Designing a minibinder for a discoidin domain-containing protein

The chemical problem at this site is to satisfy two kinds of surface at once. Our target, a discoidin domain-containing protein from Streptomycetaceae, presents a largely hydrophobic helical face beside loops and strands dotted with both positive and negative charges. We start from a 69-residue minibinder with two helices.

Target sequence: MTLLILLAAAYFARSQLSDALTFTQDQTGKPEALRPAEARASSEAGGHRAGAAFDGFTNRYWSPADTGPATGQYLEATFEEPVRLRKLLVISGRSANQDEFLTQARPAELTVTLFTADGERSTKAVNLKDQPGQQTFDVRGSDVVRVRLTVDAAYGESAERRVAVAEVEFFGRR

Starting binder: FSLPELKIMYQILEALQDFLDRMDKEVKKRNGGDDESEDVLIVEKKKRRVRHAMVIVEDEIEKLEEQQQ

In silico complex, binder last:
Amino acid sequence: MTLLILLAAAYFARSQLSDALTFTQDQTGKPEALRPAEARASSEAGGHRAGAAFDGFTNRYWSPADTGPATGQYLEATFEEPVRLRKLLVISGRSANQDEFLTQARPAELTVTLFTADGERSTKAVNLKDQPGQQTFDVRGSDVVRVRLTVDAAYGESAERRVAVAEVEFFGRR
Amino acid sequence: FSLPELKIMYQILEALQDFLDRMDKEVKKRNGGDDESEDVLIVEKKKRRVRHAMVIVEDEIEKLEEQQQ
């Protein structure tokens, strides 16, 4: 009986995974990942460039050049063509891995600035939990050509640590 | 799919994400910390697919929860 229960659970889990992947491929009107064409930052530590936060890989990160207070440091992404933004995903800190997460500072508050094709801008405050892994936020804008994420506060600042961002992803529609 | 089914899907995707995070750590270790080795890139691409699937499932869950208000 225990073995049969385990086999059924494994079979069910396989089926649910297949259903989830099929669902995400076939969903009409789903938020799509929006890849920026360019990335910039206020400054960059050696080996931790702005592009590391937008490249889709979670095993690298951006940090500004200086340790200590993070207030005012920023990441910025530019899209090749205007997008309709709906969601922002952030993997805070240097890594989603718990063992590495606390070894650098992590953003606590961000001001997200949306720059639109007509030259206007809007801002939204985003408050992050101090946790490893992804956090998603509703950040909506039409005709967005550029997004800046400015650090207003960070967890774990010190003279030895830099604020770090492992990943930023944008979701919406073209 | 129903709201309970979507929540189960999200939990399964989370479990797969946790597994891939462990694989990422192990593969990077075996490749001497090389972030651009073929094995590391394969794992990271799978992690990205799971991450994007989770966003889509989460979005649908939020829509259905609003409809039940």
């Amino acid at each position: 009986m225990t073995l049969l229960i385990l086999l059924a659970a494994a079979y069910f889990a396989r089926s649910q995974l297949s259903d989830a992947l099929t669902f995400t491929q076939d969903q009409t009107g789903k938020p799509e990942a929006l890849r920026p064409a360019e990335a910039r930052a206020s400054s960059e530590a050696g080996g931790h460039r702005a592009g590391a936060a937008f490249d889709g890989f979670t095993n690298r990160y951006w940090s500004p050049a200086d340790t200590g207070p993070a207030t005012g440091q920023y990441l910025e992404a530019t899209f090749e063509e205007p997008v309709r933004l709906r969601k922002l995903l952030v993997i805070s800190g240097r890594s989603a891995n718990q063992d590495e997460f606390l070894t650098q500072a992590r953003p606590a508050e961000l001001t997200v600035t949306l720059f639109t094709a007509d030259g206007e801008r809007s801002t939204k405050a985003v408050n992050l939990k101090d946790q490893p892994g992804q956090q998603t936020f509703d950040v909506r804008g039409s005709d967005v050509v550029r997004v800046r994420l400015t650090v207003d506060a960070a967890y774990g600042e010190s003279a030895e640590r830099r604020v770090a961002v492992a990943e930023v992803e944008f979701f919406g529609r073209r | 799919f129903s709201l309970p089914e979507l929540k189960i899907m999200y939990q399964i995707l989370e479990a797969l994400q946790d597994f891939l995070d462990r694989m990422d750590k192990e593969v990077k270790k075996r490749n001497g910390g090389d972030d651009e080795s073929e094995d590391v890139l394969i794992v990271e691409k799978k992690k990205r697919r799971v991450r994007h699937a989770m966003v889509i499932v989460e979005d649908e869950i939020e829509k259905l929860e609003e409809q039940q208000q």

Nothing here is tested at the bench: the structures and all effects on binding are computed. We compare each variant with the parent sequence, meaning the best design so far. Substitutions are always in the binder.

1. Leu6Glu with Ile56Val ranks about level with the parent sequence. Leu6 rests on the target's Phe23, a contact that glutamate gives up. The smaller Val56 still reaches the target's Thr24, Gln27 and Lys30, so isoleucine's extra carbon seems dispensable.

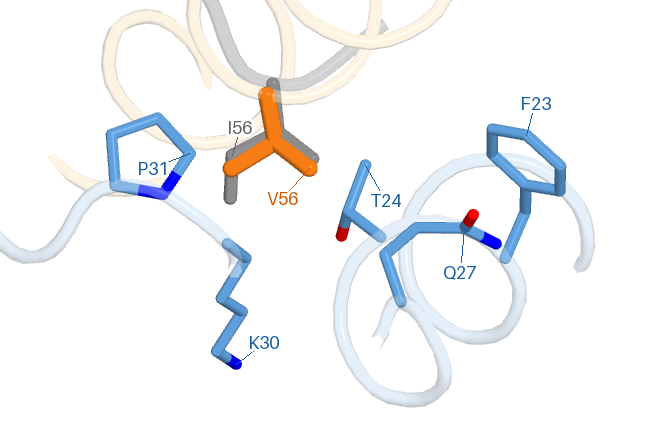
Ile56Val near the target's Thr24, Gln27 and Lys30, with the old side chain in gray, the new one in orange and target residues in blue. Here and below, any dashes link polar atoms that lie close in one sampled model; a bond that most other predictions lack is treated as absent in the text.

2. Glu36Arg, Ala53Ile and Asp59Gly together leave predicted binding essentially unchanged. Position 36 swaps a salt bridge with the target's Arg60 for packing against a like charge, and Gly59 loses most contact with the target's Pro31 and Lys87. Ile53 adds the target's Leu21 to its Thr24 contact, which may compensate.

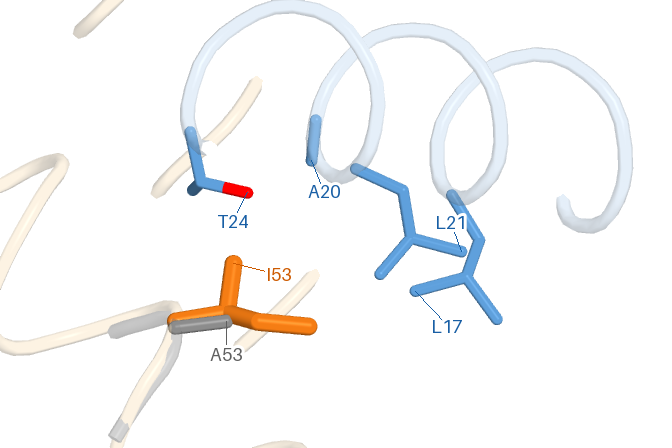
Ala53Ile beside the target's Leu21 and Thr24.

3. With Leu41Val and Glu60Asp, the ranking hardly moves. Valine only grazes the target's Phe57, where leucine packs. Asp60 keeps the contacts with the target's Phe23 and Gln27 and adds a salt bridge to its Lys30, perhaps offsetting the lost packing.

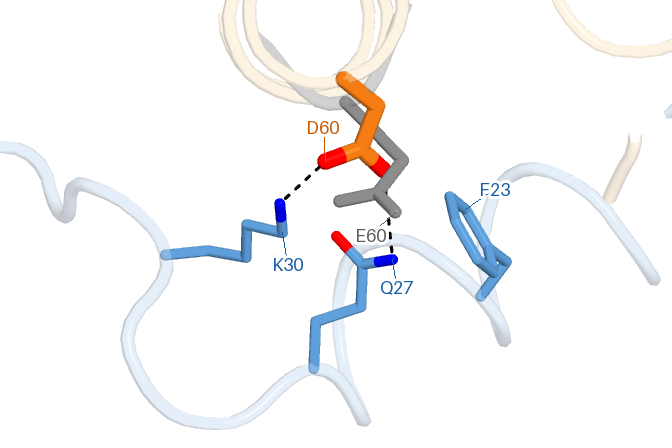
Glu60Asp with the target's Phe23, Gln27 and Lys30.

4. Lys47Met plus Arg48Tyr makes no appreciable difference to predicted binding. Met47 packs against the target's Thr58 instead of hydrogen-bonding to it. Tyr48 removes a positive charge near the target's Arg35 and touches its Glu169, but the binder's His52 loses its hydrogen bond to that glutamate.

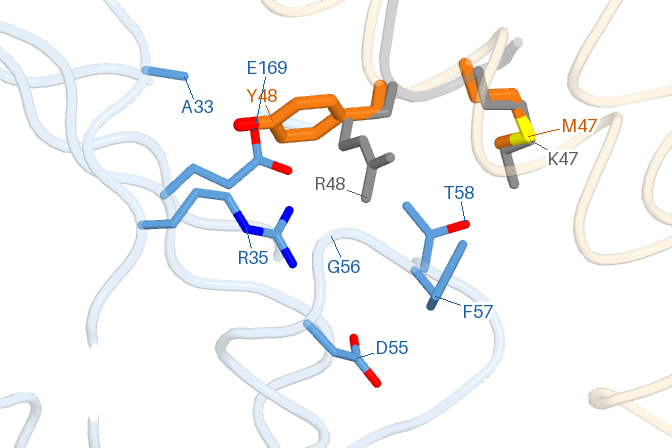
Arg48Tyr and Lys47Met near the target's Arg35, Gly56, Thr58 and Glu169.

5. Arg48Lys, Ala53Leu and Asp59His are together predicted to impair binding. Lys48 remains a like charge beside the target's Arg35. Leu53 moves from the target's Thr24 to its Leu21, and His59 trades the target's Lys87 for a backbone hydrogen bond to its Gly29. The binder's Leu6 and Met9 also lose contacts with the target helix, suggesting that added bulk disturbs the fit.

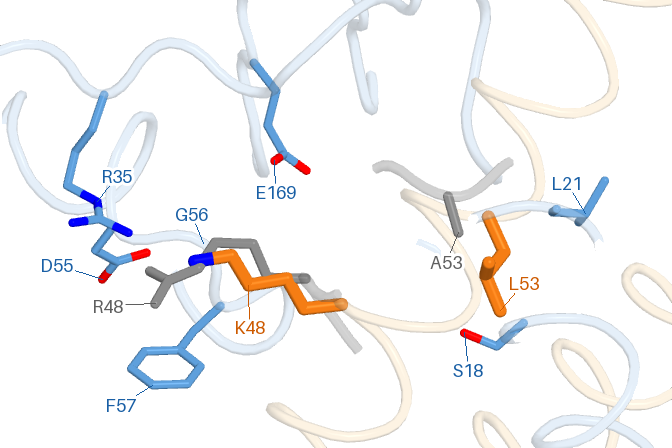
Arg48Lys and Ala53Leu with the target's Leu21, Arg35 and Gly56.

6. The variant carrying Glu36Trp and Val55Lys ranks far lower. It has no reliable bound structure, so any explanation is tentative. In the parent sequence, Glu36 pairs with the target's Arg60 and Val55 lies against its Phe171. Variant 2 tolerates losing that salt bridge, which casts suspicion on placing a charge against the aromatic ring, although tryptophan's bulk could also matter.

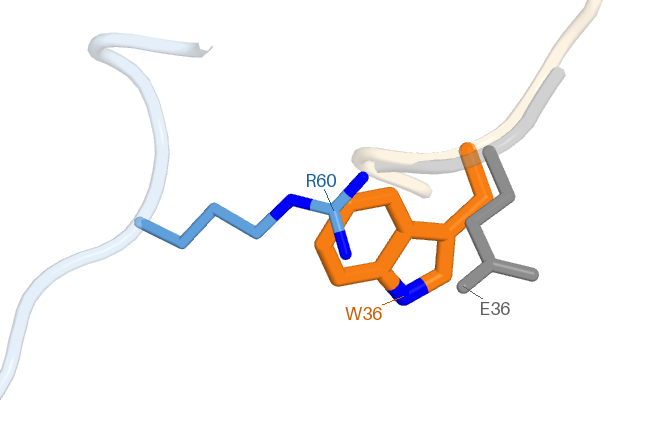
Glu36Trp near the target's Arg60, with the variant laid onto the earlier design's pose.

7. Lys25Leu and Leu41Met yield a similar rank to the parent sequence. Position 25 exchanges a salt bridge with the target's Asp99 for packing on its Asn97. Methionine, another flexible hydrophobic residue, takes over leucine's contact with the target's Phe57.

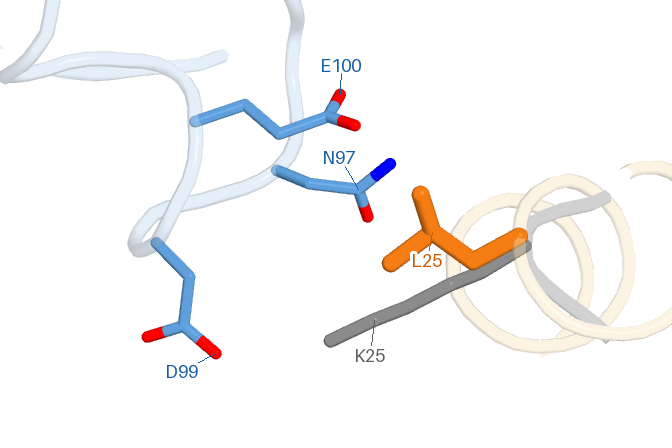
Lys25Leu beside the target's Asn97 and Asp99.

8. Predicted binding holds steady under Arg48Ala, Ile56Val and Glu62Gln. Ala48 sheds the charge near the target's Arg35, along with most contact with its Gly56, while Val56 again keeps isoleucine's partners. Glu62 sits between the target's attractive Lys87 and repulsive Asp138; neutral glutamine hydrogen-bonds to both, apparently an even trade.

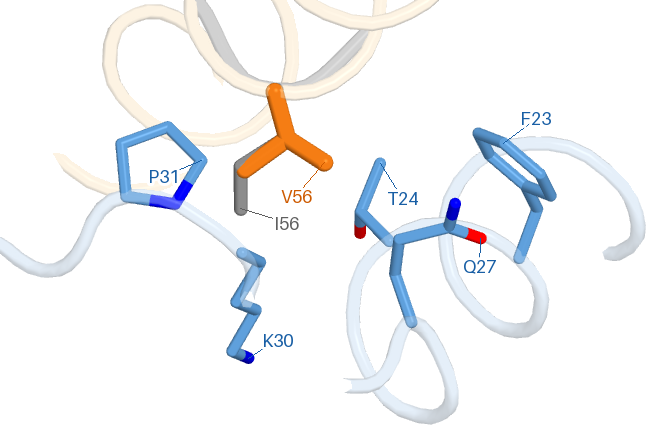
Ile56Val with the target's Thr24, Gln27 and Lys30.

9. Met9Ala, Leu13Gln and Glu60Gln leave the rank about where it is. Positions 9 and 13 let go of the target helix around Ala20, and Gln60 loses the packing on the target's Phe23 and the hydrogen bond to its Gln27. The binder shifts, bringing its Ile12 onto that phenylalanine, so fresh packing may make up the loss. After nine variants, the starting design is still the parent sequence.

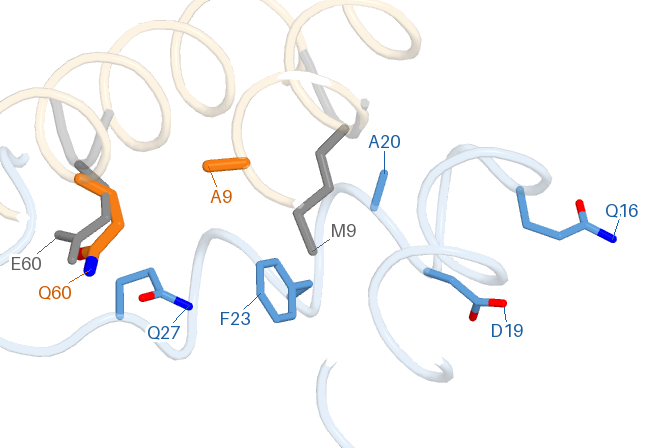
Glu60Gln and Met9Ala near the target's Asp19, Ala20, Phe23 and Gln27.

10. Combining Asp35Ala, Ala53Asn and Glu58Tyr is predicted to impair binding severely. Ala35 retains little contact with the target's Asn59, and Tyr58 forfeits the hydrogen bond to its Thr136. Polar Asn53 leaves the target's Thr24 for hydrophobic Leu17, while the binder's first helix loses packing nearby. That polarity mismatch is a plausible cause, but no substitution is tested alone.

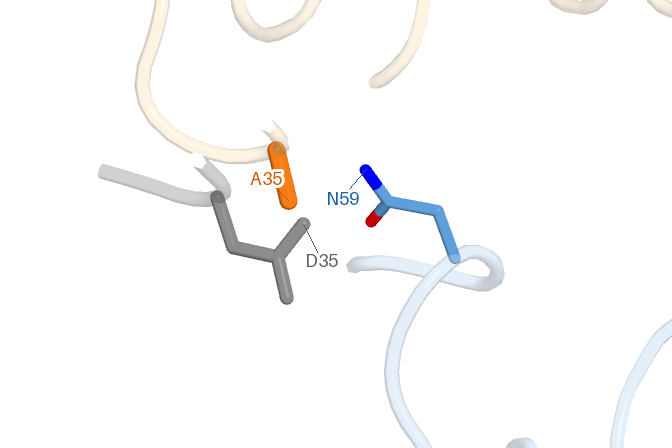
Asp35Ala beside the target's Asn59.

11. Phe1Tyr with Ile12Phe ranks neither higher nor lower to any real degree. Tyr1 keeps the target's Phe23 but loses its Asp19. Phe12 adds the target's Ala13 to existing contacts with Gln16 and Leu17, while the binder's Leu16 slips off that leucine. The larger ring seems merely to redistribute packing.

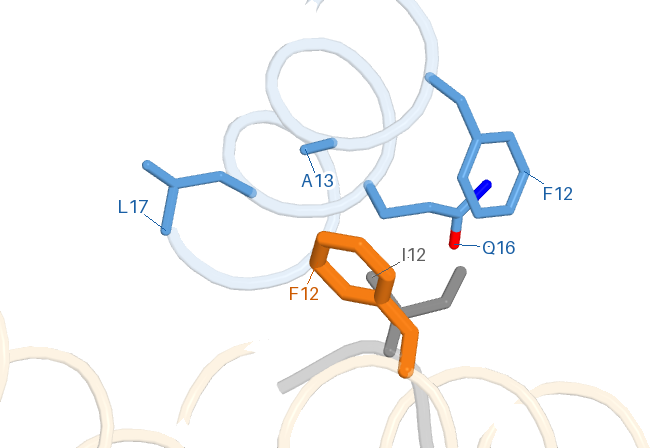
Ile12Phe against the target's Ala13, Gln16 and Leu17.

12. Lys47Ser, Arg51Tyr and Glu62Gln send the variant far down the ranking. Ser47 loses the hydrogen bond to the target's Thr58, and Gln62 reduces the salt bridge with its Lys87 to a hydrogen bond. Variants 4 and 8 tolerate similar losses, which points toward position 51. Arginine there forms a salt bridge with the target's Glu169 and hydrogen-bonds to its Gly56 backbone. Tyrosine still packs on the target's Leu89 and hydrogen-bonds to Glu169, but supplies neither the charge nor the backbone bond.

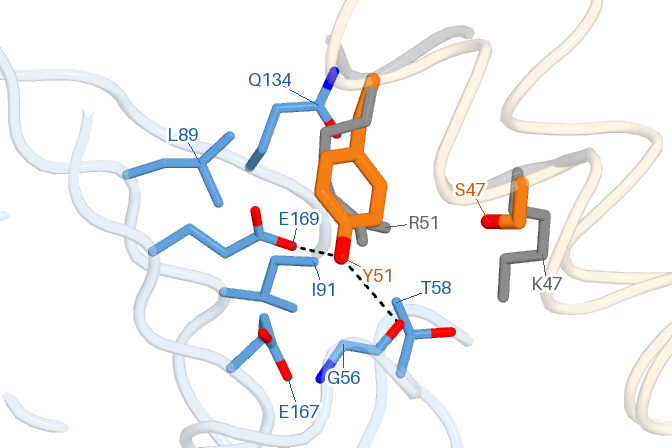
Arg51Tyr and Lys47Ser among the target's Gly56, Thr58, Leu89 and Glu169.

13. Lys28Arg together with Asp35Ile is predicted to improve binding. Lys28 only brushes the target's Asn59, whereas arginine reaches its Glu100 to form a salt bridge. Asp35 packs on that same asparagine; isoleucine extends the packing to the target's Arg60, with a hydrogen bond from the binder backbone as well. Either substitution could account for the gain, and both enter the parent sequence.

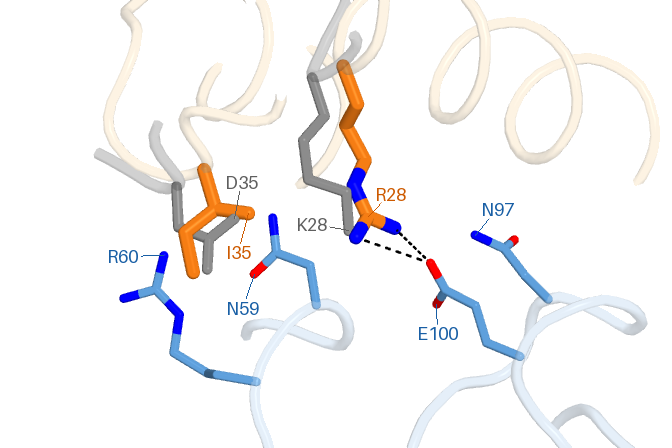
Asp35Ile and Lys28Arg with the target's Asn59, Arg60 and Glu100.

14. Asp21Thr, Asp24Glu and Arg30Glu rank higher than this updated parent sequence. None of the original residues holds a steady target contact. Thr21 now packs against the target's Ala96 and Asn97, and Glu24, one carbon longer than aspartate, hydrogen-bonds to its Asn59. Glu30 still has no steady partner. The new loop contacts probably help, though the binder's Asp59 also gains a salt bridge with the target's Lys87. All three substitutions carry forward.

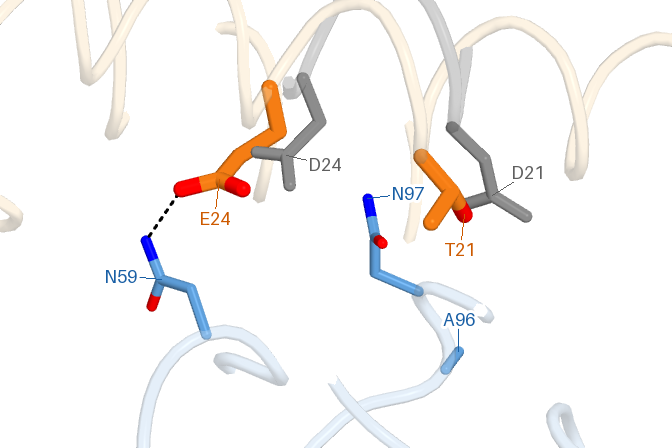
Asp21Thr and Asp24Glu beside the target's Asn59, Ala96 and Asn97.

15. With Lys25Ser and Val55His, the variant ranks lower, and the parent sequence stands. Ser25 gives up the salt bridge to the target's Asp99, a loss tolerated with leucine in variant 7. His55 keeps the target's Phe171 but also presses on its Pro31 and Lys87, and the binder's Asp59 loses its packing on that lysine. As in variant 6, a larger polar residue at 55 may fit poorly, though neither variant isolates it.

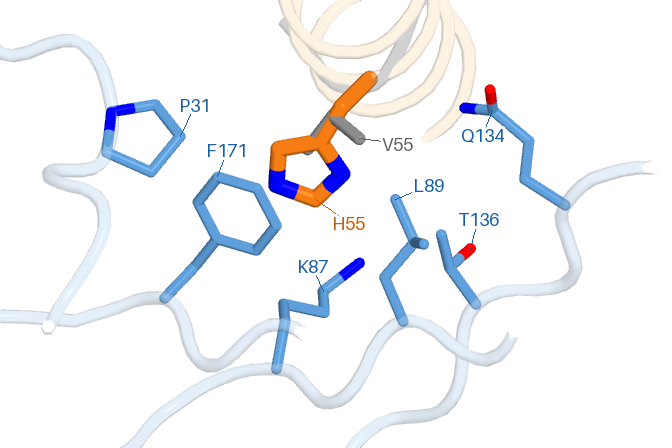
Val55His among the target's Pro31, Lys87 and Phe171.

The best design overall is variant 14, carrying Asp21Thr, Asp24Glu, Lys28Arg, Arg30Glu and Asp35Ile. It ranks far higher than the start, with a confidently predicted interface.

Final binder: FSLPELKIMYQILEALQDFLTRMEKEVRKENGGDIESEDVLIVEKKKRRVRHAMVIVEDEIEKLEEQQQ

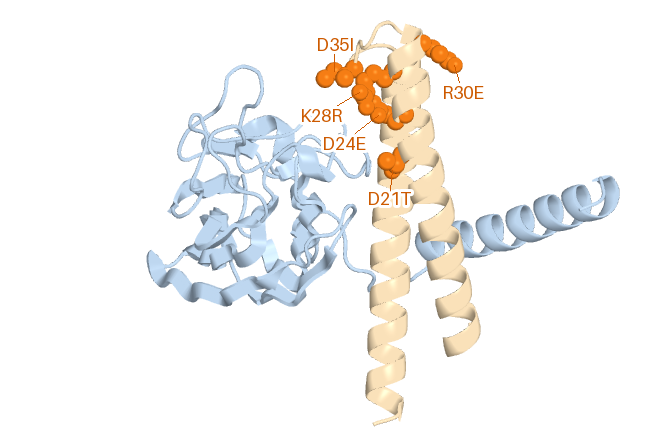
The whole final complex, with the target in pale blue, the binder in pale orange and side chains that differ from the start as orange spheres.

So what does this target want? At the center, the predictions favor keeping binder Arg51, which engages the target's Glu169 and Gly56 backbone, and compact, hydrophobic Val55 against its Phe171. Binder His52 and Glu44, never varied here, add hydrogen bonds to the target's Glu169 and Thr58. Along the target helix, nonpolar packing suits Leu17, Ala20 and Phe23, with some latitude in which binder residues supply it.

The predicted gains come with better coverage of the target loops: binder Arg28 for Glu100, Ile35 for Asn59 and Arg60, Thr21 for Ala96 and Asn97, and Glu24 for Asn59. Because the substitutions come in groups, individual credit and blame remain uncertain. With that caution, the predictions favor avoiding tyrosine at binder position 51, larger polar or charged residues at 55, and leucine or asparagine at 53, where alanine or isoleucine is accommodated.